The starting design is a nanobody that sits against the β-strands of a DeoR-like transcriptional repressor C-terminal sensor domain-containing protein, with its framework beside the target's C-terminal tail. The structures and binding effects described here are computed predictions, not laboratory measurements.

Target: MGPVADQAIAALHFDLLFLGVHGISVEAGLSTPNLAEAETNRRLVQSARRVVVVADHTKWGTVGLSSFASLGQVDTLVTDSGLPQEARAEVSEHLRRLVVAGEPAEL

Starting nanobody: EVQLVESGGGVVQPGGSLRLSCVASRISFSLPIMAWYRQTPGNQRDWLATIVSPVLIFYADSVKGRFTVSRDNAKNTVYLQMNSLRPEDTALYYCRDLLDDYWGQGTLVTVSS

Structure prediction before any mutation:
Amino acid sequence: MGPVADQAIAALHFDLLFLGVHGISVEAGLSTPNLAEAETNRRLVQSARRVVVVADHTKWGTVGLSSFASLGQVDTLVTDSGLPQEARAEVSEHLRRLVVAGEPAEL
Amino acid sequence: EVQLVESGGGVVQPGGSLRLSCVASRISFSLPIMAWYRQTPGNQRDWLATIVSPVLIFYADSVKGRFTVSRDNAKNTVYLQMNSLRPEDTALYYCRDLLDDYWGQGTLVTVSS
Repeated sequence: MGPVADQAIAALHFDLLFLGVHGISVEAGLSTPNLAEAETNRRLVQSARRVVVVADHTKWGTVGLSSFASLGQVDTLVTDSGLPQEARAEVSEHLRRLVVAGEPAEL
Repeated sequence: EVQLVESGGGVVQPGGSLRLSCVASRISFSLPIMAWYRQTPGNQRDWLATIVSPVLIFYADSVKGRFTVSRDNAKNTVYLQMNSLRPEDTALYYCRDLLDDYWGQGTLVTVSS
């Protein structure tokens, strides 16, 4: 499984926001070390109907300088198979949907 | 609601190539996060690749370097180009919309001499 890119990604498709983040955690929500990026992301999140966060497993538990959204505003987190099962359980308690790329799927 | 239809499967000799297609039925579909899987009898569906954007694509180690995912937004289609096919690639191949969790019906690929 290749890594999810570290670069910030934002795309809007018919009220659906795809957003890359530097940090995601229960207490801080979505965060970034860049204040201008945080302001832009905050506005995008508020305008979108559905927010899909794309972040590799290393971003879980990471807190950047500025928080711009809570986990309650996130519809789906897409991450990689490097996220440990304990963390997946914690994520599932606070997010509507977790998608782990690189995992087998049951029928 | 999305309907996904895979096509392009068939019988091919080892070392050959096939290109699979996955067409989404919604006209306003902007190609959300799409993935390819394959399944052999009695096993789970194995993940092969996920495309999030033209520059963010993930591959399983077993197919990296041999398979390539691409998309054509104008046709609402995601492709799986399979090169250097081996007998162990014989499987039913599915596309999946990871965002809304829709699956296609699958297309059969058989690699045999």

Numbering runs sequentially along each chain, not by an antibody scheme. The binder's CDR1 touches target Phe14 and Phe18, while CDR2 lies near the target's N-terminus. CDR3 reaches target Arg50, Arg97 and Val99, and the framework meets target Pro104 and Ala105. Each round mutates the incumbent, the best binder design so far.

Round 1. Binder Ser30 touches target Phe14, and binder Leu98 rests on target Val99, its backbone hydrogen-bonded to target Arg97. What does S30N/L98F do?

Result: The predicted effect is negative. The variant cannot be placed reliably, so contacts offer no explanation.

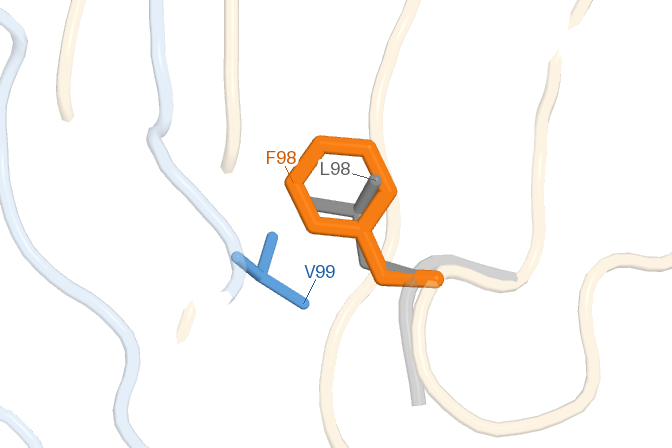
L98F beside target Val99, with the old side chain gray, the new one orange and target residues blue. Only one of the repeated predictions is pictured each time, with dashes for its possible hydrogen bonds; the discussion ignores those that don't recur across predictions.

Round 2. Binder Leu31 has no steady partner, while Phe58 in CDR2 touches target Met1 and Val4. How does L31E/F58W fare?

Result: This is a better predicted binder and becomes the incumbent. The nanobody shifts, setting its Trp58 against target Val54, Asp56, Val78, Thr79 and Ala101, while its Glu31 grazes target Phe18. Binder Val52 gains target Val54, and the backbone bond to target Arg97 passes from binder Leu98 to Leu99. The broad indole plausibly suits this largely nonpolar patch, though neither mutation is tested alone.

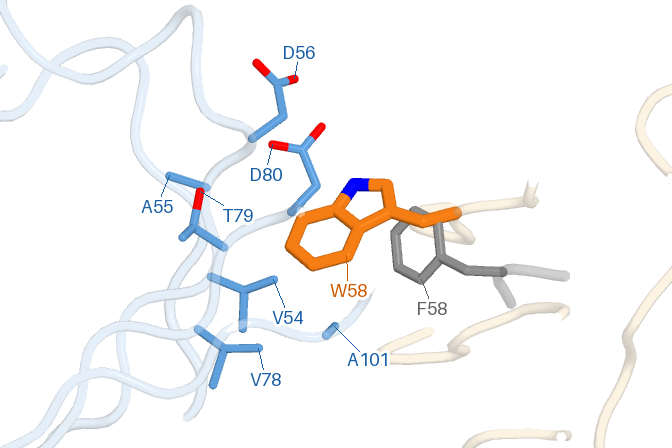
F58W among target Val54, Asp56, Val78, Thr79 and Ala101.

Round 3. Binder Ile33 packs against target Phe18, which binder Glu31 only brushes. What follows from E31Q/I33M?

Result: The variant is a poorer predicted binder, with no dependable pose. Flexible methionine may fit the aromatic ring less well than a branched side chain.

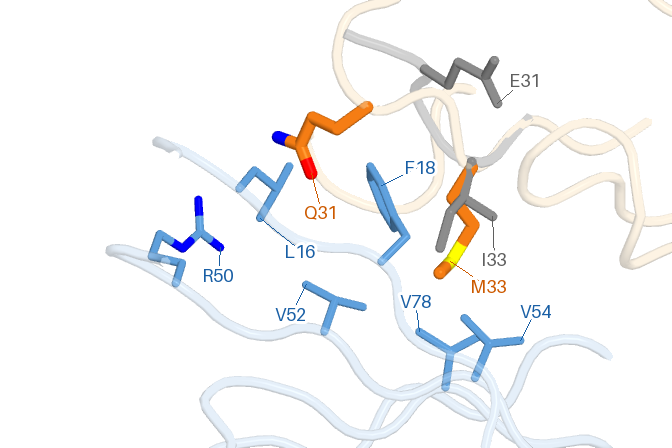
E31Q/I33M overlaid on the earlier pose, near target Leu16, Phe18 and Val78.

Round 4. Binder Val55 makes no lasting contact, and binder Trp58 covers the patch around target Val54 and Val78. What happens with V55A/W58F?

Result: The predicted effect is negative. Neither new residue holds a target contact, suggesting that phenylalanine is too small to span the patch.

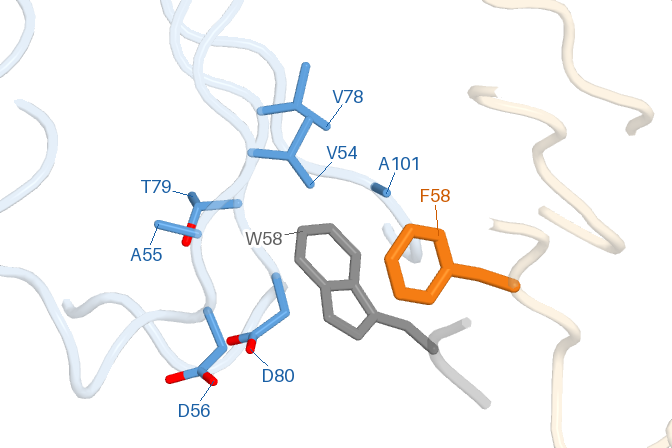
W58F beside target Val54, Val78 and Ala101.

Round 5. Binder Ile33 meets target Phe18, and binder Trp58 lies across target Val54, Val78 and Ala101. How does I33S/W58Y compare?

Result: It is a far poorer predicted binder, and its placement is uncertain. Both mutations reduce nonpolar surface, which may loosen neighboring parts of the interface together.

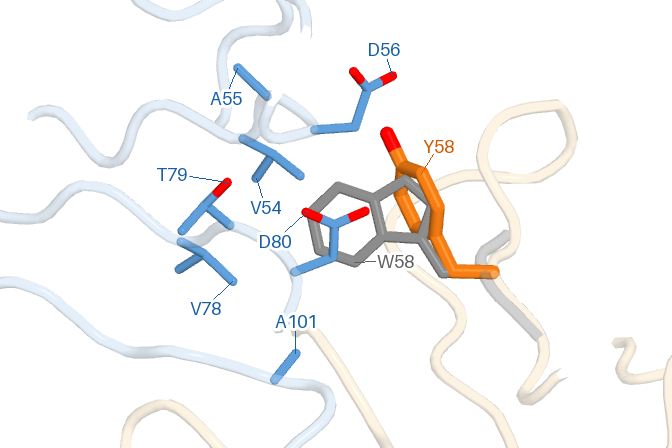
W58Y overlaid on the earlier pose, near target Val54, Thr79 and Ala101.

Round 6. Binder Ile33 and Leu99 share target Phe18, and the leucine also touches target Val52 and bonds through its backbone to target Arg97. What does I33V/L99D do?

Result: The predicted effect is strongly negative. No reliable pose emerges, but burying aspartate's charge among hydrophobic residues would probably be costly.

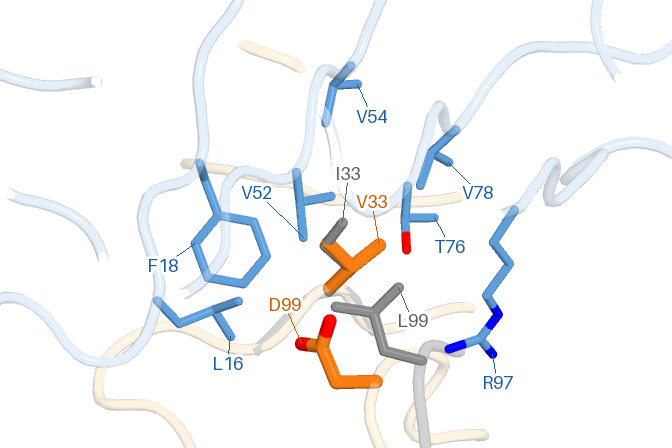
I33V/L99D overlaid on the earlier pose, with target Phe18, Val52 and Arg97.

Round 7. Binder Glu31 skims target Phe18, and binder Leu98 lies on target Val99. What comes of E31P/L98Y?

Result: A far poorer predicted binder emerges, without a trustworthy pose. Proline may distort CDR1, or an aromatic ring may fit badly at binder position 98, as round 1 also hints.

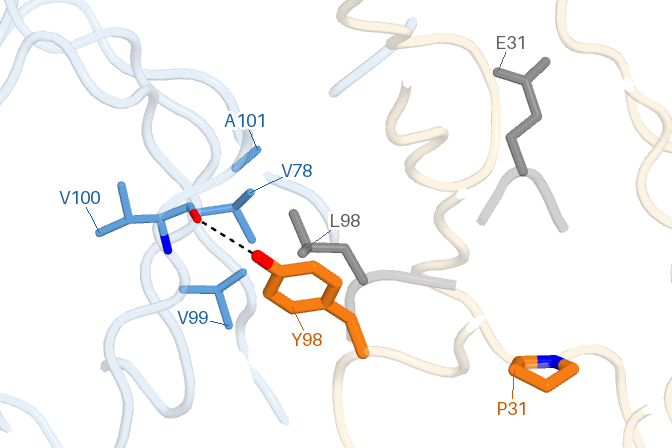
E31P/L98Y with target Val78, Val99, Val100 and Ala101.

Round 8. Binder Thr50 and Leu56 lightly touch target Ala101 and Val54, respectively. How does T50R/L56I fare?

Result: The effect on predicted binding is strongly negative. The complex is too uncertain to read, though a long, charged arginine could crowd this nonpolar surface.

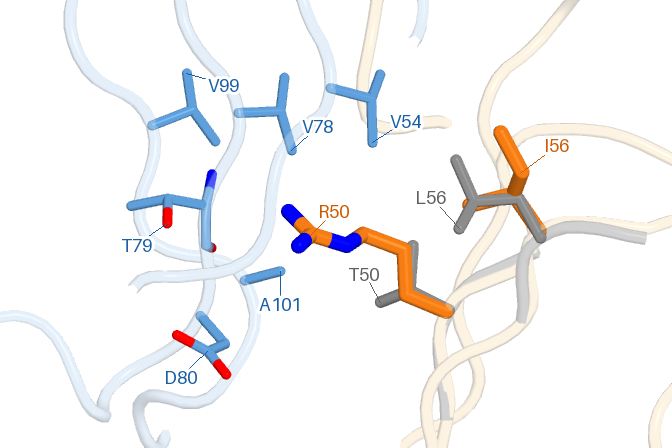
T50R/L56I overlaid on the earlier pose, near target Val54, Val99 and Ala101.

Round 9. In CDR3, Leu98 contacts target Val99, while binder Asp101 has no regular partner. What does L98R/D101E bring?

Result: The variant is a far better predicted binder and takes over as incumbent. Binder Arg98 keeps target Val99 and adds a backbone hydrogen bond to target Arg97, with which binder Glu101 forms a salt bridge. Binder Thr50 also settles onto target Ala101. Arginine's aliphatic stem may stand in for leucine while glutamate's extra length reaches the positive charge, but their shares cannot be separated.

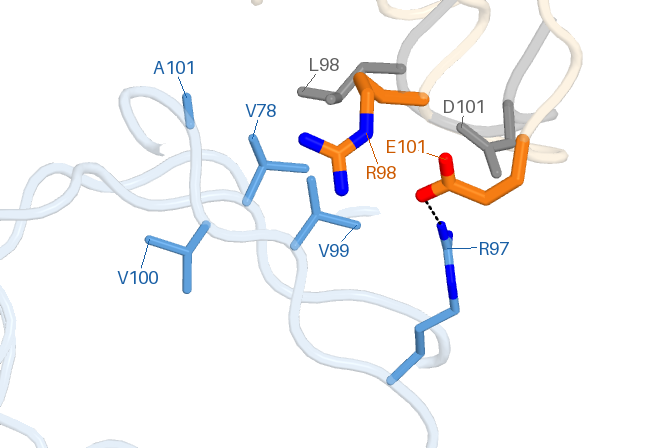
L98R/D101E beside target Arg97 and Val99.

Round 10. Binder Ser30 grazes target Leu16, and binder Thr50 sits on target Ala101. What is the effect of S30R/T50I?

Result: It is predicted to be strongly negative. Binder Arg30 finds no steady partner, binder Ile50 only brushes target Val99 and Ala101, and binder Ile33 loses target Val78. With round 8, this suggests limited room at binder position 50.

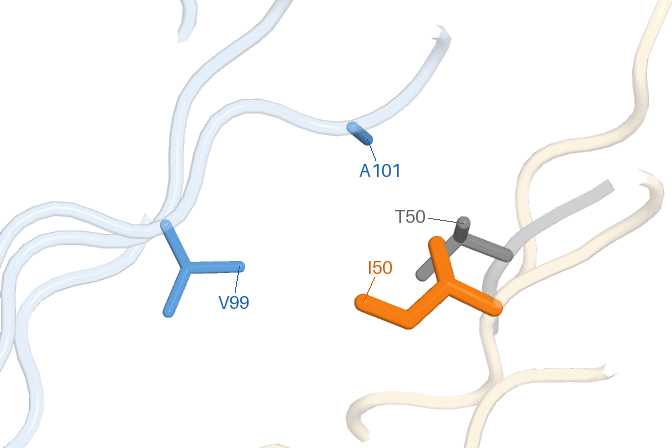
T50I next to target Val99 and Ala101.

Round 11. Binder Leu56 now rests on target Val54, and binder Trp58 on target Val78, Thr79 and Ala101. How does L56F/W58H compare?

Result: This is a poorer predicted binder. Its Phe56 retains target Val54, but its His58 holds no contact, and its Ile33 and Val52 lose target Phe18 and Val54, respectively. Histidine is probably too small and polar to replace the indole.

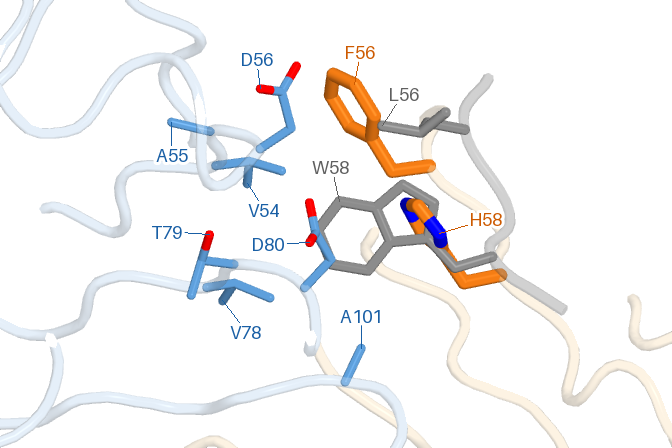
L56F/W58H among target Val54, Val78, Thr79 and Ala101.

Round 12. Binder Glu31 just reaches target Phe18, while binder Leu56 leans on target Val54. What happens with E31W/L56G?

Result: The predicted effect is negative. Neither new residue engages the target steadily, and binder Trp58 loses target Thr79. Glycine may loosen CDR2, with the added tryptophan offering no packing in return.

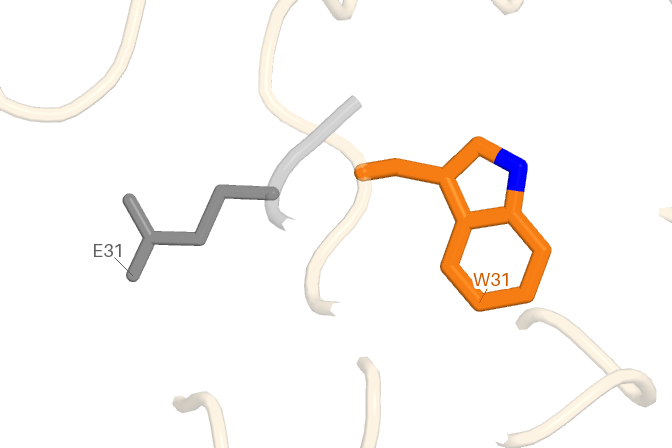
E31W, with no target residue near enough to draw.

Round 13. Binder Ile33 touches target Phe18 and Val78, and binder Asp100 forms a salt bridge with target Arg50. What does I33V/D100E do?

Result: It gives a better predicted binder, the new incumbent. Binder Val33 keeps target Phe18, while binder Glu100 gives up the bridge and merely grazes target Arg97. Binder Val52 and Pro54 gain target Val78 and Phe18, respectively, though binder Trp58 loses target Val78 and binder Arg98 loses its backbone bond. The smaller valine may let CDR2 settle closer, but these mixed changes do not clearly explain the gain.

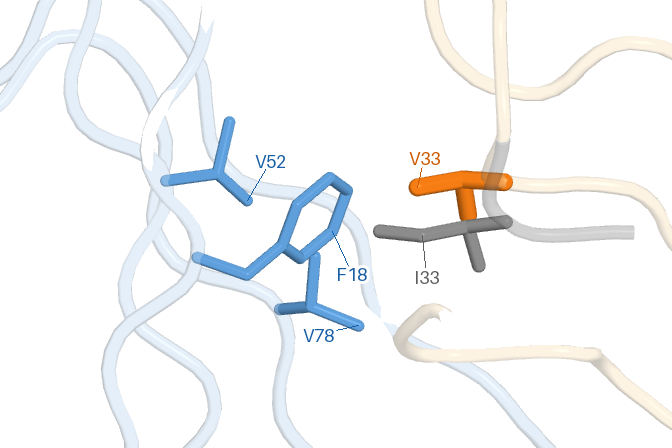
I33V beside target Phe18, Val52 and Val78.

Round 14. Binder Glu31 now lacks a stable contact, and binder Pro54 lies against target Phe18. What follows from E31D/P54L?

Result: The predicted effect is negative. Neither replacement holds on to the target, and binder Val52 trades target Val78 for Phe18. Proline's rigid ring may help shape CDR2 against the aromatic side chain.

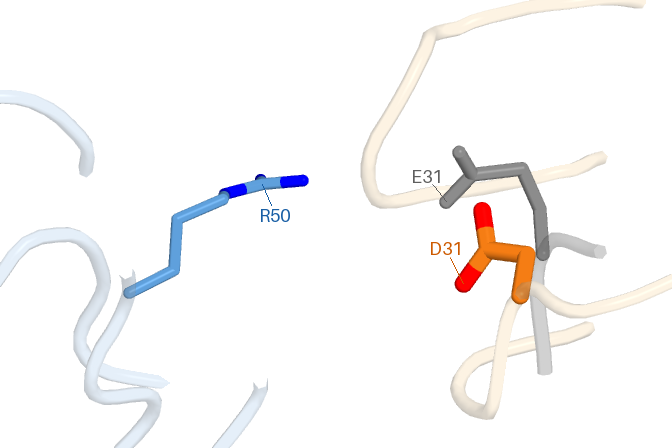
E31D near target Arg50.

Round 15. Binder Leu56 has no consistent partner here, while binder Trp58 spans target Val54, Thr79, Asp80 and Ala101. How does L56Q/W58H fare?

Result: It is a far poorer predicted binder and cannot be positioned with confidence. Losing the indole is again a plausible cause, though glutamine may contribute.

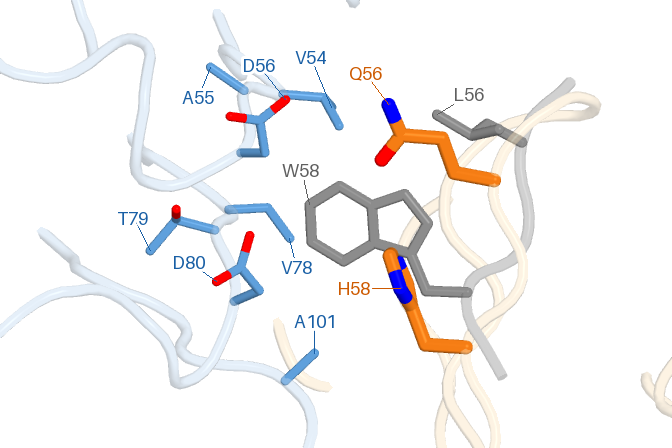
L56Q/W58H overlaid on the earlier pose, with target Val54, Thr79, Asp80 and Ala101.

Round 16. Binder Ser53 contacts target Phe18, and binder Arg98 contacts target Val99. What comes of S53W/R98I?

Result: The predicted effect is strongly negative. Binder Ile98 keeps target Val99 and binder Glu101 regains a bridge to target Arg97, but binder Trp53 scarcely meets target Phe18. Binder Val52 and Pro54 lose their round 13 gains, so the bulky tryptophan may be displacing CDR2, although removing arginine could also matter.

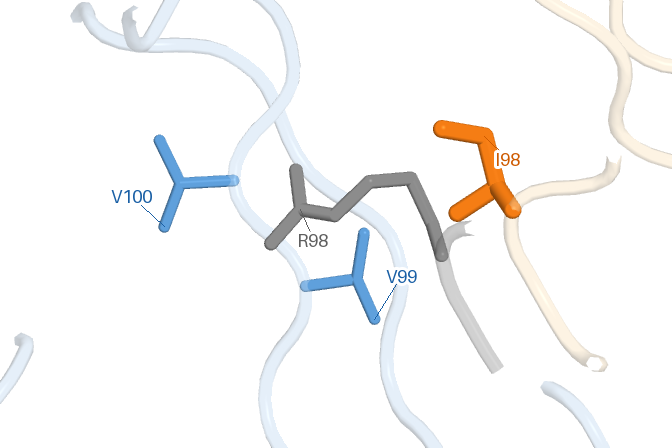
R98I beside target Val99 and Val100.

The overall best is the round 13 design, carrying L31E/I33V/F58W/L98R/D100E/D101E. It is a far better predicted binder than the start, with a confidently modelled interface.

Final nanobody: EVQLVESGGGVVQPGGSLRLSCVASRISFSEPVMAWYRQTPGNQRDWLATIVSPVLIWYADSVKGRFTVSRDNAKNTVYLQMNSLRPEDTALYYCRDRLEEYWGQGTLVTVSS

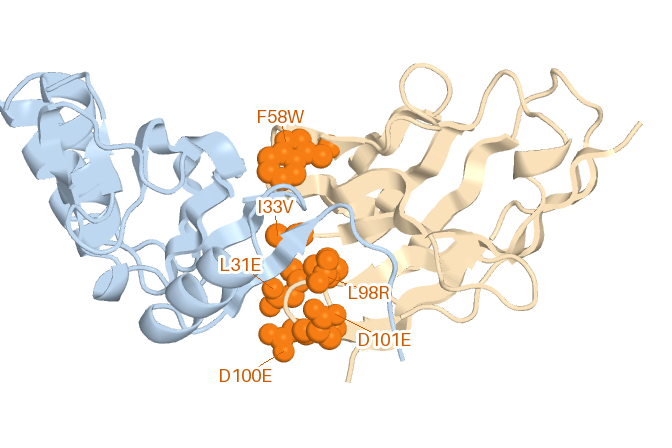
The whole final complex, with the target pale blue, the binder pale orange and side chains that differ from the start as orange spheres.

The predictions favor a binder that covers the target's nonpolar strand surface closely, although paired mutations leave each position's role an inference. On the binder, they favor tryptophan at 58 over target Val54, Thr79 and Ala101, and compact residues (Pro32, Val33, Ser53 and Pro54) around target Phe18. Binder Val52 and the small Thr50 fill in against target Val78 and Ala101.

In CDR3, they favor Arg98 along target Val99, introduced together with Glu101, and hydrophobic Leu99 with its backbone bonded to target Arg97. Framework Tyr37, Gln44, Arg45, Trp47 and Trp103 hold the target's tail, though no round tests them. The changes to avoid, all seen in poorer predicted binders, are smaller rings at binder position 58, bulk at 50, 53 or 54, aromatics at 98 and a negative charge at 99.